# Mutating an antibody Fv against a bacterial Activator of Hsp90 ATPase 1 family protein

Target sequence: MKKSVITATLKTDIKKVWEVVTNNNEYEWRSDLSKIDVSADGNSFMEYTKDNFTTEFNITLKKPYERYEFDMTNKNMKGHWIGVFTPVNNGTKIEFTEEVSVNNPLMNLFAGLYIKKQQLVYIADLRKKLDEI

Starting Fv: VH: EVQLVESGGGLVQPGGSLRLSCAASGFTVSSYTMHWVRQAPGKGLEWVGALYRNGSADYNSNLKSRFTISRDTSKNTVYLQMNSLRAEDTAVYYCAREIPLLGLRILAYWGQGTLVTVSS VL: DIQMTQSPSSLSASVGDRVTITCRASESIDVFLSWYQQKPGKAPKLLIYNAKSLYSGVPSRFSGSGSGTDFTLTISSLQPEDFATYYCKQDLRRRSTFGQGTKVEIK

The two are predicted to dock like this:
């Protein structure tokens, strides 16, 4: 089990931050993805990366402007993601937690760095989408 | 054993076009992100672009309109198509492969390079 | 794009010297930096990845340090085969960028 937490303070209003993070139909801002397929009921989605990895996500909690959670599964790992959103002066504080279990013990040695890289890329993409950088 | 062999370099006039090839052995080109990196004479390394496993590509922002990276999996070969060539495109062009897994963008395997000279 | 700035641009050193080369990123890249060695007429060769990890077959006199924006490559005791140009590359963003290079020359 590898856990990685990233925090950031954004200058953008919480409603806009929430809408960008939770709208799985508008994903062009995600530099690592080629496609997202959202289920008909909106409760799950499939992410396809440019490296041909496919991951299934199942939304487990969606509390507008506060908390967003989902499970994730692919052939190499299972995980859980938690997003906490907090209004602050002139912006939004986010805290994103990712917990991942990988099948291969040798991959565990490097999984933490991979998750950390993905979180850093995600935050940079989000800031760009929000016109903060 | 992993090997990368570039070819197709040579002398070309400004405004011309050239296609470079990177023949790979010891691995399947579609299973890894493949990169092109160039080096003008006496200058440093400059990243040209990458072809991802899904077949999409990214390019150096100064080059993206003129250069295209592709592959032919049946020939296990990656290509760099260069159009509207300019004198500043004169360089040795290397192909490189990432280390496997995790998308870390670390270039462990390099070819010998092929020289492109753009001169009238 | 993230700009990578190396210092110095060149240096002269003798066999046995301790050599230090620095690389600065224009924004934080955490630990996602690699170092390459290039000898004249040859392709670059990977030395170090993830800022500090020595690639297979690289002599232990090479080491890397740093995180965030400031990184260092150190050669603890320079050998004749180490006279070369050294490049850093940021590995965080998908549009990779190299430093301009540091040439290590015999004194």
């Amino acid at each position: 089990m590898k856990k990685s937490v990233i925090t950031a303070t954004l200058k953008t209003d919480i409603k806009k931050v929430w809408e960008v993070v939770t709208n799985n139909n508008e994903y062009e801002w995600r530099s690592d993805l080629s496609k997202i397929d959202v289920s008909a009921d909106g409760n799950s989605f499939m992410e396809y990366t440019k490296d041909n990895f496919t991951t299934e996500f199942n939304i487990t909690l969606k509390k507008p402007y506060e908390r967003y959670e989902f499970d994730m599964t692919n052939k190499n790992m299972k995980g859980h993601w938690i997003g906490v959103f907090t209004p602050v002066n002139n912006g939004t504080k986010i805290e994103f937690t990712e917990e991942v279990s990988v099948n291969n013990p040798l991959m565990n040695l490097f999984a933490g760095l991979y998750i950390k890289k993905q979180q850093l890329v995600y935050i940079a993409d989000l800031r760009k989408k929000l016109d903060e950088i | 054993e992993v090997q990368l062999v570039e070819s197709g370099g040579g002398l070309v006039q400004p405004g011309g076009s050239l296609r470079l090839s990177c023949a790979a052995s010891g691995f399947t080109v579609s299973s890894y992100t493949m990169h092109w990196v160039r080096q003008a004479p006496g200058k440093g390394l400059e990243w040209v672009g990458a072809l991802y496993r899904n077949g999409s590509a990214d390019y150096n922002s100064n080059l993206k309109s003129r250069f295209t990276i592709s592959r032919d999996t049946s020939k296990n070969t990656v290509y760099l198509q260069m159009n509207s060539l300019r004198a500043e495109d004169t360089a040795v062009y290397y192909c490189a492969r990432e280390i496997p897994l995790l998308g870390l963008r670390i270039l462990a395997y390099w070819g010998q390079g092929t020289l492109v000279t753009v001169s009238s | 794009d993230i700009q990578m700035t190396q210092s110095p641009s060149s240096l002269s050193a003798s066999v046995g010297d301790r050599v230090t080369i620095t690389c600065r990123a224009s924004e934080s890249i955490d630990v996602f930096l690699s170092w390459y060695q290039q000898k004249p007429g040859k392709a670059p060769k990977l030395l170090i990845y993830n800022a500090k990890s020595l690639y297979s077959g690289v002599p232990s006199r090479f080491s890397g340090s740093g995180s965030g924006t400031d990184f260092t490559l150190t050669i603890s005791s320079l050998q004749p085969e180490d006279f070369a140009t050294y490049y850093c590359k940021q590995d965080l963003r998908r549009r990779s960028t190299f430093g301009q290079g540091t040439k290590v020359e015999i004194k």

The site on this bacterial Activator of Hsp90 ATPase 1 family protein had two parts. One was a polar patch of loops and strands around S31, D32, S34 and K50 to F53. The other was a helical surface running from L113 to K128, where hydrophobic residues lay beside the lysines K116 and K117.

In the starting Fv, CDR-H2 gathered around target K50 and D51, CDR-L1 and CDR-L3 lay against the helical surface, and CDR-H3 reached both. Antibody residues are marked VH or VL and numbered sequentially along each chain; unmarked residues belong to the target.

All structures and binding effects here were a model's predictions, presumably sensible but never measured. Each design was compared with its parent, the best design up to that point.

## VL S96H

VL S96H ranked higher than the starting Fv and became the parent. Neither serine nor histidine at this CDR-L3 position touched the target consistently, so the contacts did not explain the gain.

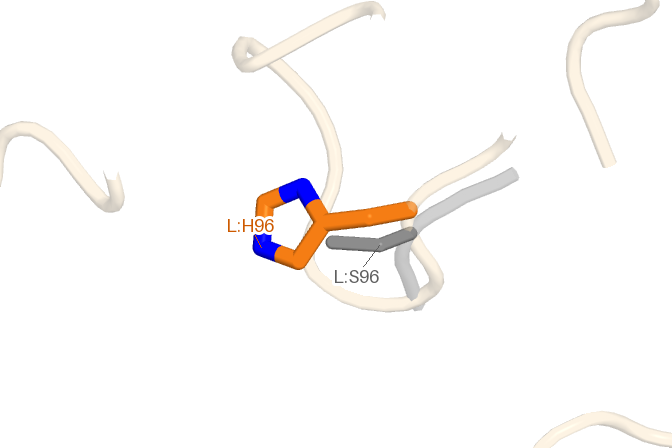
VL S96H, with no target residue near enough to draw, in the colours used for all close-ups: old side chain gray, new one orange, target residues blue. These views use one predicted model apiece and draw its polar contacts as dashes; the text counts only contacts that most of the models share.

## VH L101F

VH L101F ranked about level with the parent and was not kept. Leucine and phenylalanine both rested against F110, suggesting that this CDR-H3 position accepted either hydrophobic side chain and gained nothing from a ring.

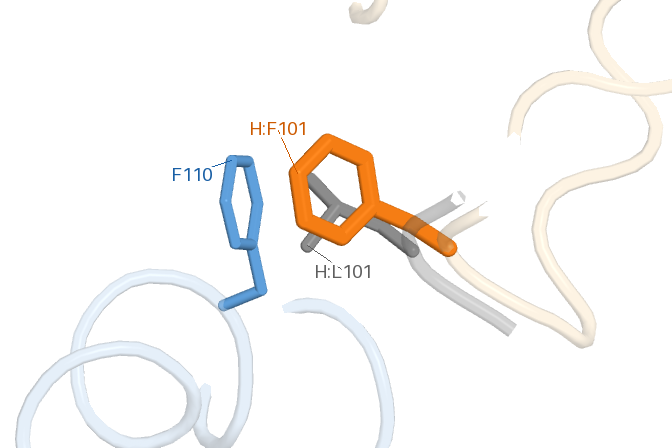
VH L101F beside target F110.

## VH L102P

VH L102P was superior by the score and was carried forward. The leucine had only grazed Y114, whereas proline packed against F53. Proline's ring often sits well on aromatic side chains, and its restricted backbone may also have steadied CDR-H3.

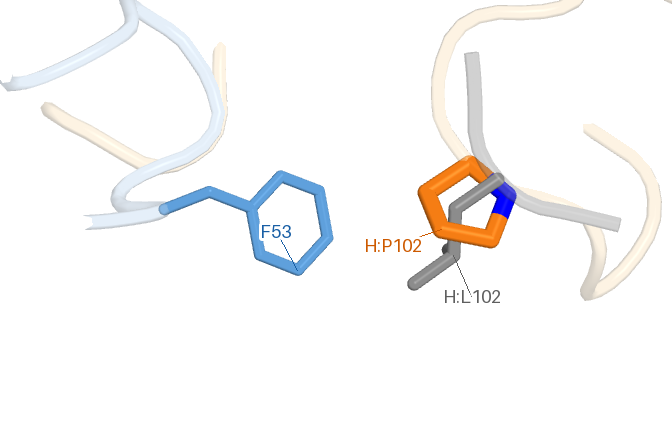
VH L102P beside target F53.

## VH L107F

With VH L107F the ranking was essentially unchanged, and the parent stayed. Neither side chain at this CDR-H3 position made lasting contact with the target. Elsewhere, VL R93 lost its packing against A124, at no evident cost.

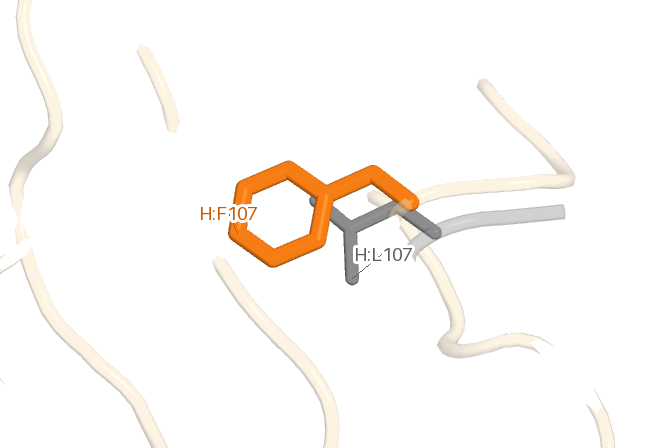
VH L107F, with no target residue close enough to show.

## VH N54D

VH N54D came out roughly even with the parent and was set aside. Aspartate preserved this CDR-H2 residue's packing and backbone hydrogen bond with K50, and added a hydrogen bond to S34. An exposed hydrogen bond often just replaces one to water, which may be why it brought no advantage.

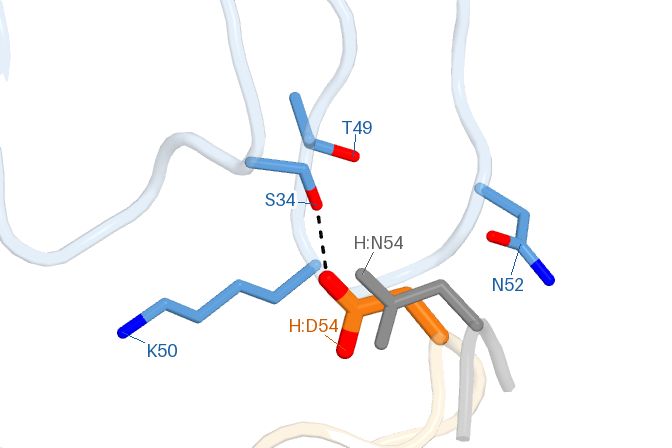
VH N54D with target S34, T49, K50 and N52.

## VL L92S

VL L92S ranked far lower and was rejected. The CDR-L3 leucine had packed against L120, but serine only brushed K117, L120 and V121, and VL N50 lost contact with L113. A small polar side chain was probably a poor cover for this greasy part of the helix.

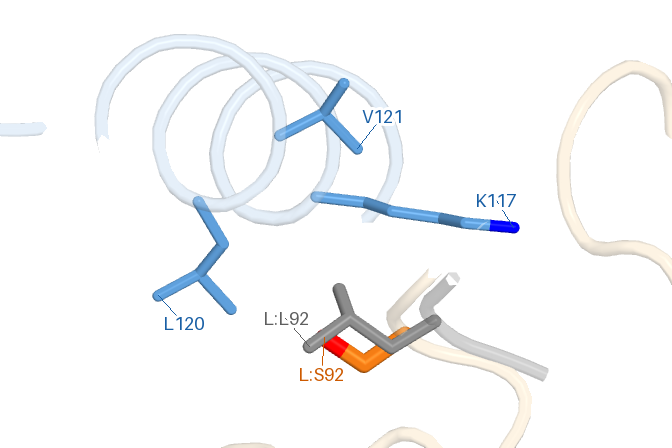
VL L92S facing target K117, L120 and V121.

## VH L101Y, P102V and R105M

Together, VH L101Y, P102V and R105M were inferior by the score, and none was kept. Within CDR-H3, tyrosine retained the contacts with M107 and F110, and valine the one with F53. Methionine, however, gave up the arginine's salt bridge to D51 and scarcely reached K117.

VL L92 gained packing against K117 and V121, but the VH L104 backbone hydrogen bond to K117 disappeared, as did the contacts of VL N50 with L113 and VL R93 with A124. Lost charge pairing or a looser loop could have contributed, though no single mutation could be blamed.

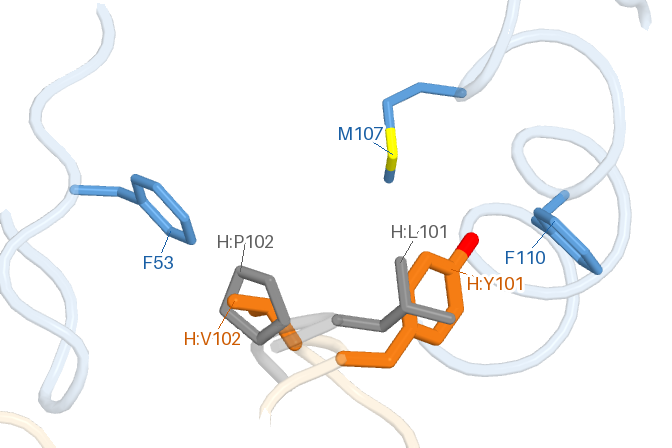
VH P102V and L101Y with target F53, M107 and F110.

## VH S56R

VH S56R was far inferior by the score and was discarded. The CDR-H2 serine had lightly touched K50, while the arginine could not be placed with confidence. A long cation beside that lysine might have been crowded or repelled, but the uncertain structure left this a guess.

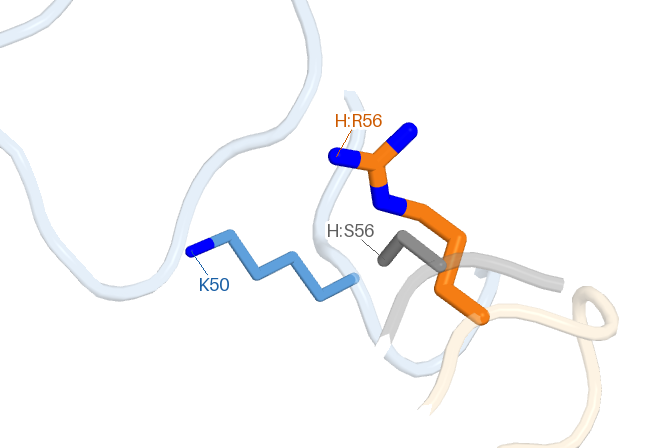
VH S56R near target K50.

## VH R53K, L104I and R105K

The combination of VH R53K, L104I and R105K ranked lower, leaving the parent in place. VH K53 still packed against D51 but lacked the arginine's backbone hydrogen bond to K50. VH K105 kept the salt bridge to D51, and VH I104 touched F110.

Backbone hydrogen bonds to K117 were lost from both VH 103 and 104, VH P102 shifted from F53 to M107, and VL R93 left A124. These chemically conservative mutations seemed to have rearranged CDR-H3, although their separate effects were unknown.

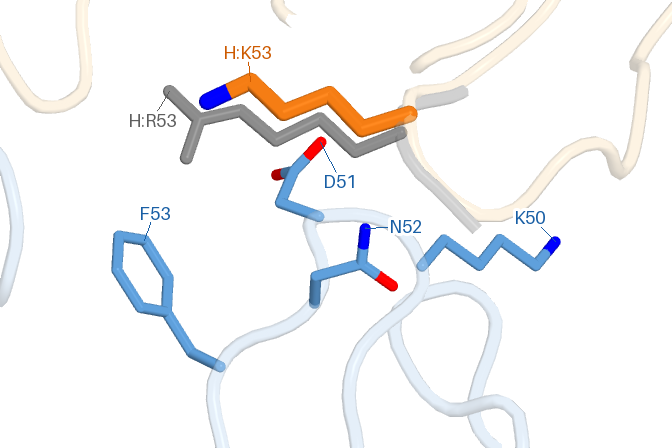
VH R53K with target K50, D51, N52 and F53.

## VH D58G

VH D58G ranked much lower and was dropped. Glycine removed the CDR-H2 salt bridge to K50 and made no stable contact in its place. Hydrogen bonds from VH T33 to D51 and VH L104 to K117 also went, along with VL N50's contact with L113.

New salt bridges from VL R94 to D32 and D51, and packing of VL L92 against V121, did not compensate. The aspartate may have helped seat the Fv, or glycine may have made the region too flexible.

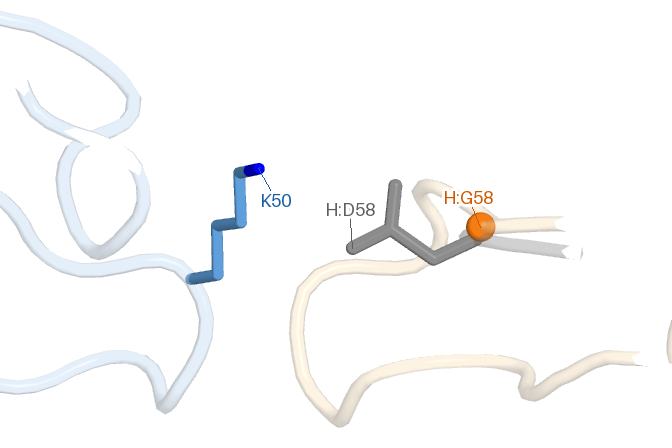
VH D58G near target K50.

## VH N54D, VH R105D and VL D30Y

VH N54D, VH R105D and VL D30Y were jointly superior by the score, and all three entered the parent. VH D54 again added a hydrogen bond to S34. The charge reversal at VH 105 exchanged a salt bridge to D51 for one to K117. In CDR-L1, tyrosine packed against both K116 and L120, where the parent's aspartate had packed only against L120. VH T33 lost its hydrogen bond to D51.

Since VH N54D alone had been neutral, the other two mutations were plausible sources of the gain, but neither was added on its own.

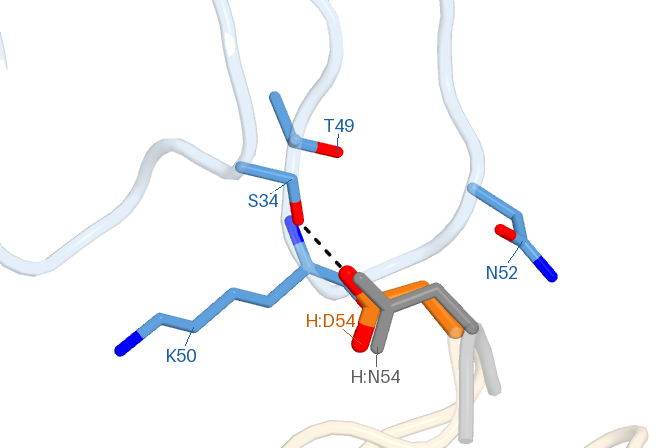
VH N54D with target S34, T49, K50 and N52.

## VL R93L

VL R93L ranked higher and was adopted. The CDR-L3 arginine had skimmed A124 and I133, and leucine merely skimmed A124. Meanwhile VL R95 came close to the like-charged K128. Removing a charge from an arginine-rich loop beside nonpolar residues may have helped, but the contacts offered no clear explanation.

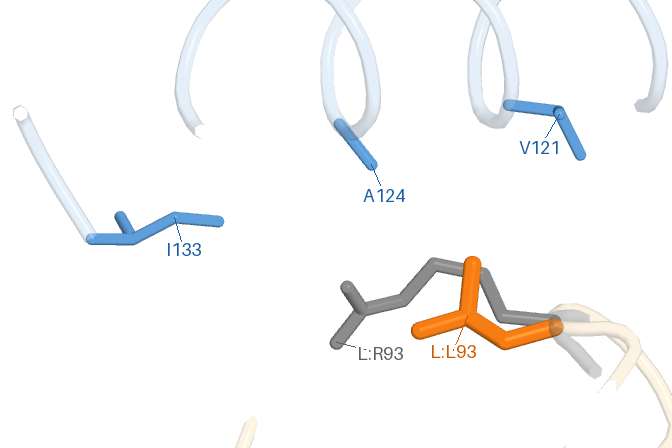
VL R93L with target V121, A124 and I133.

## VL Y30L

VL Y30L proved far inferior by the score, so tyrosine stayed. Leucine packed against the same residues, K116 and L120, and VL V31 even gained contact with L113. The contacts alone did not account for the drop. Possibly the broad ring covered the lysine's aliphatic stem and the neighbouring leucine better than a branched side chain could.

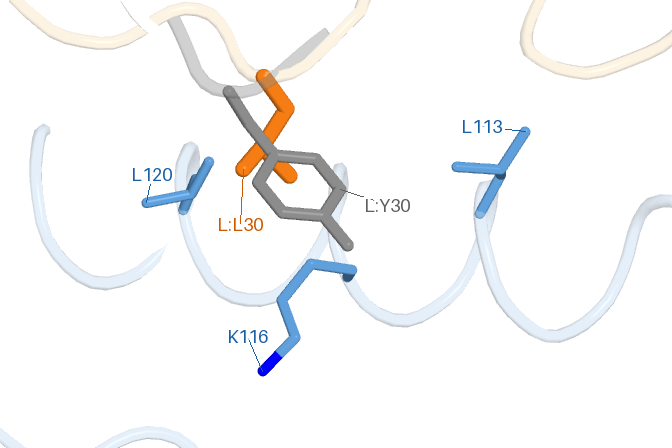
VL Y30L against target L113, K116 and L120.

## VL L92A

VL L92A ranked lower and was not retained. Like serine, alanine made only glancing contact with K117, L120 and V121. VL Y30 also came off L120, while VL F32 picked up K116 and L120 and the VH L104 backbone bonded to K117. Being nonpolar was apparently not enough without leucine's reach.

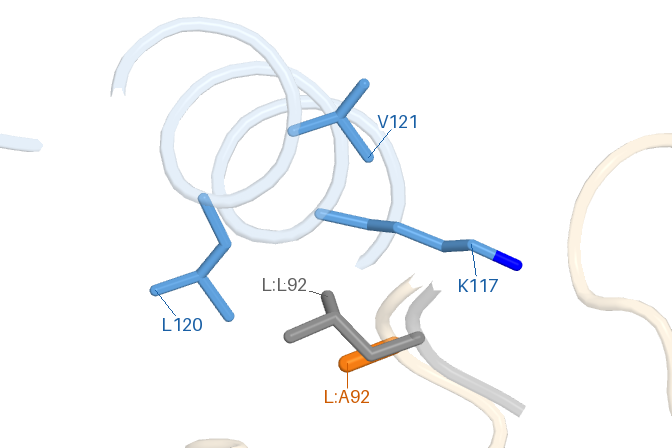
VL L92A facing target K117, L120 and V121.

## VL L92R

VL L92R ranked far below the parent, which kept its leucine. Arginine did pack against L120, and VH L104 and VL F32 gained the same contacts as with alanine. Length therefore did not suffice either, probably because it brought a positive charge onto a hydrophobic patch near K117.

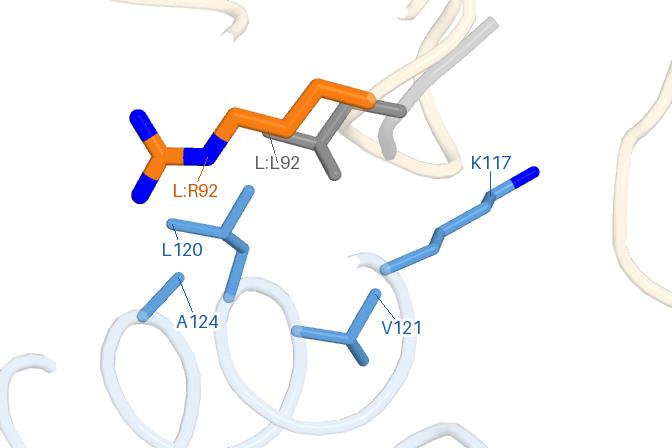
VL L92R with target K117, L120, V121 and A124.

## VL F32E

VL F32E was inferior by the score and was left out. The CDR-L1 phenylalanine had spanned L113 and K117. Glutamate still packed against K117 and formed a salt bridge with it, but lost L113, which VL Y30 now touched. The ion pair apparently did not repay the loss of aromatic packing.

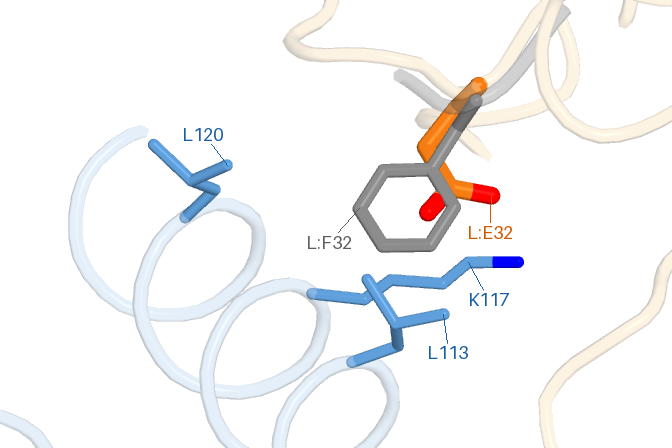
VL F32E with target L113, K117 and L120.

## The best design

The best design carried VH N54D, L102P and R105D with VL D30Y, R93L and S96H. It ranked far higher than the starting Fv, and its interface was predicted with confidence.

Final Fv: VH: EVQLVESGGGLVQPGGSLRLSCAASGFTVSSYTMHWVRQAPGKGLEWVGALYRDGSADYNSNLKSRFTISRDTSKNTVYLQMNSLRAEDTAVYYCAREIPLPGLDILAYWGQGTLVTVSS VL: DIQMTQSPSSLSASVGDRVTITCRASESIYVFLSWYQQKPGKAPKLLIYNAKSLYSGVPSRFSGSGSGTDFTLTISSLQPEDFATYYCKQDLLRRHTFGQGTKVEIK

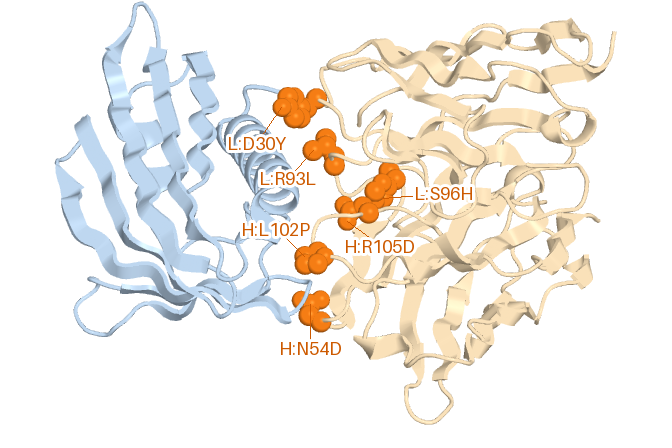
The whole final complex, with the target pale blue, the Fv pale orange and side chains that differ from the start as orange spheres.

## What this target wants from a binder

On the helical surface, the predictions favored hydrophobic coverage: leucine at VL 92 against L120, tyrosine at VL 30 over K116 and L120, and phenylalanine at VL 32 over L113 and K117. Nearby, proline at VH 102 packed against F53 and Y114. K117 was a hub, taking hydrogen bonds from the backbones of VH G103 and VL D91 and a salt bridge from VH D105, although that aspartate's own contribution was never isolated.

At the polar patch, VH Y52, R53 and D54 held K50, D51 and S34, and VL R94 bonded to the S31 backbone. Asparagine served about as well as aspartate at VH 54. The predictions also preferred aspartate to glycine at VH 58, even though its salt bridge to K50 was not among the final contacts. VL L93 and H96 were favored for reasons the contacts left unclear.

The mutations to avoid, by these predictions, were small or positively charged residues at VL 92, leucine or glutamate in place of the rings at VL 30 and 32 respectively, and arginine at VH 56 beside K50. A new hydrogen bond or salt bridge was not in itself a sign of stronger predicted binding.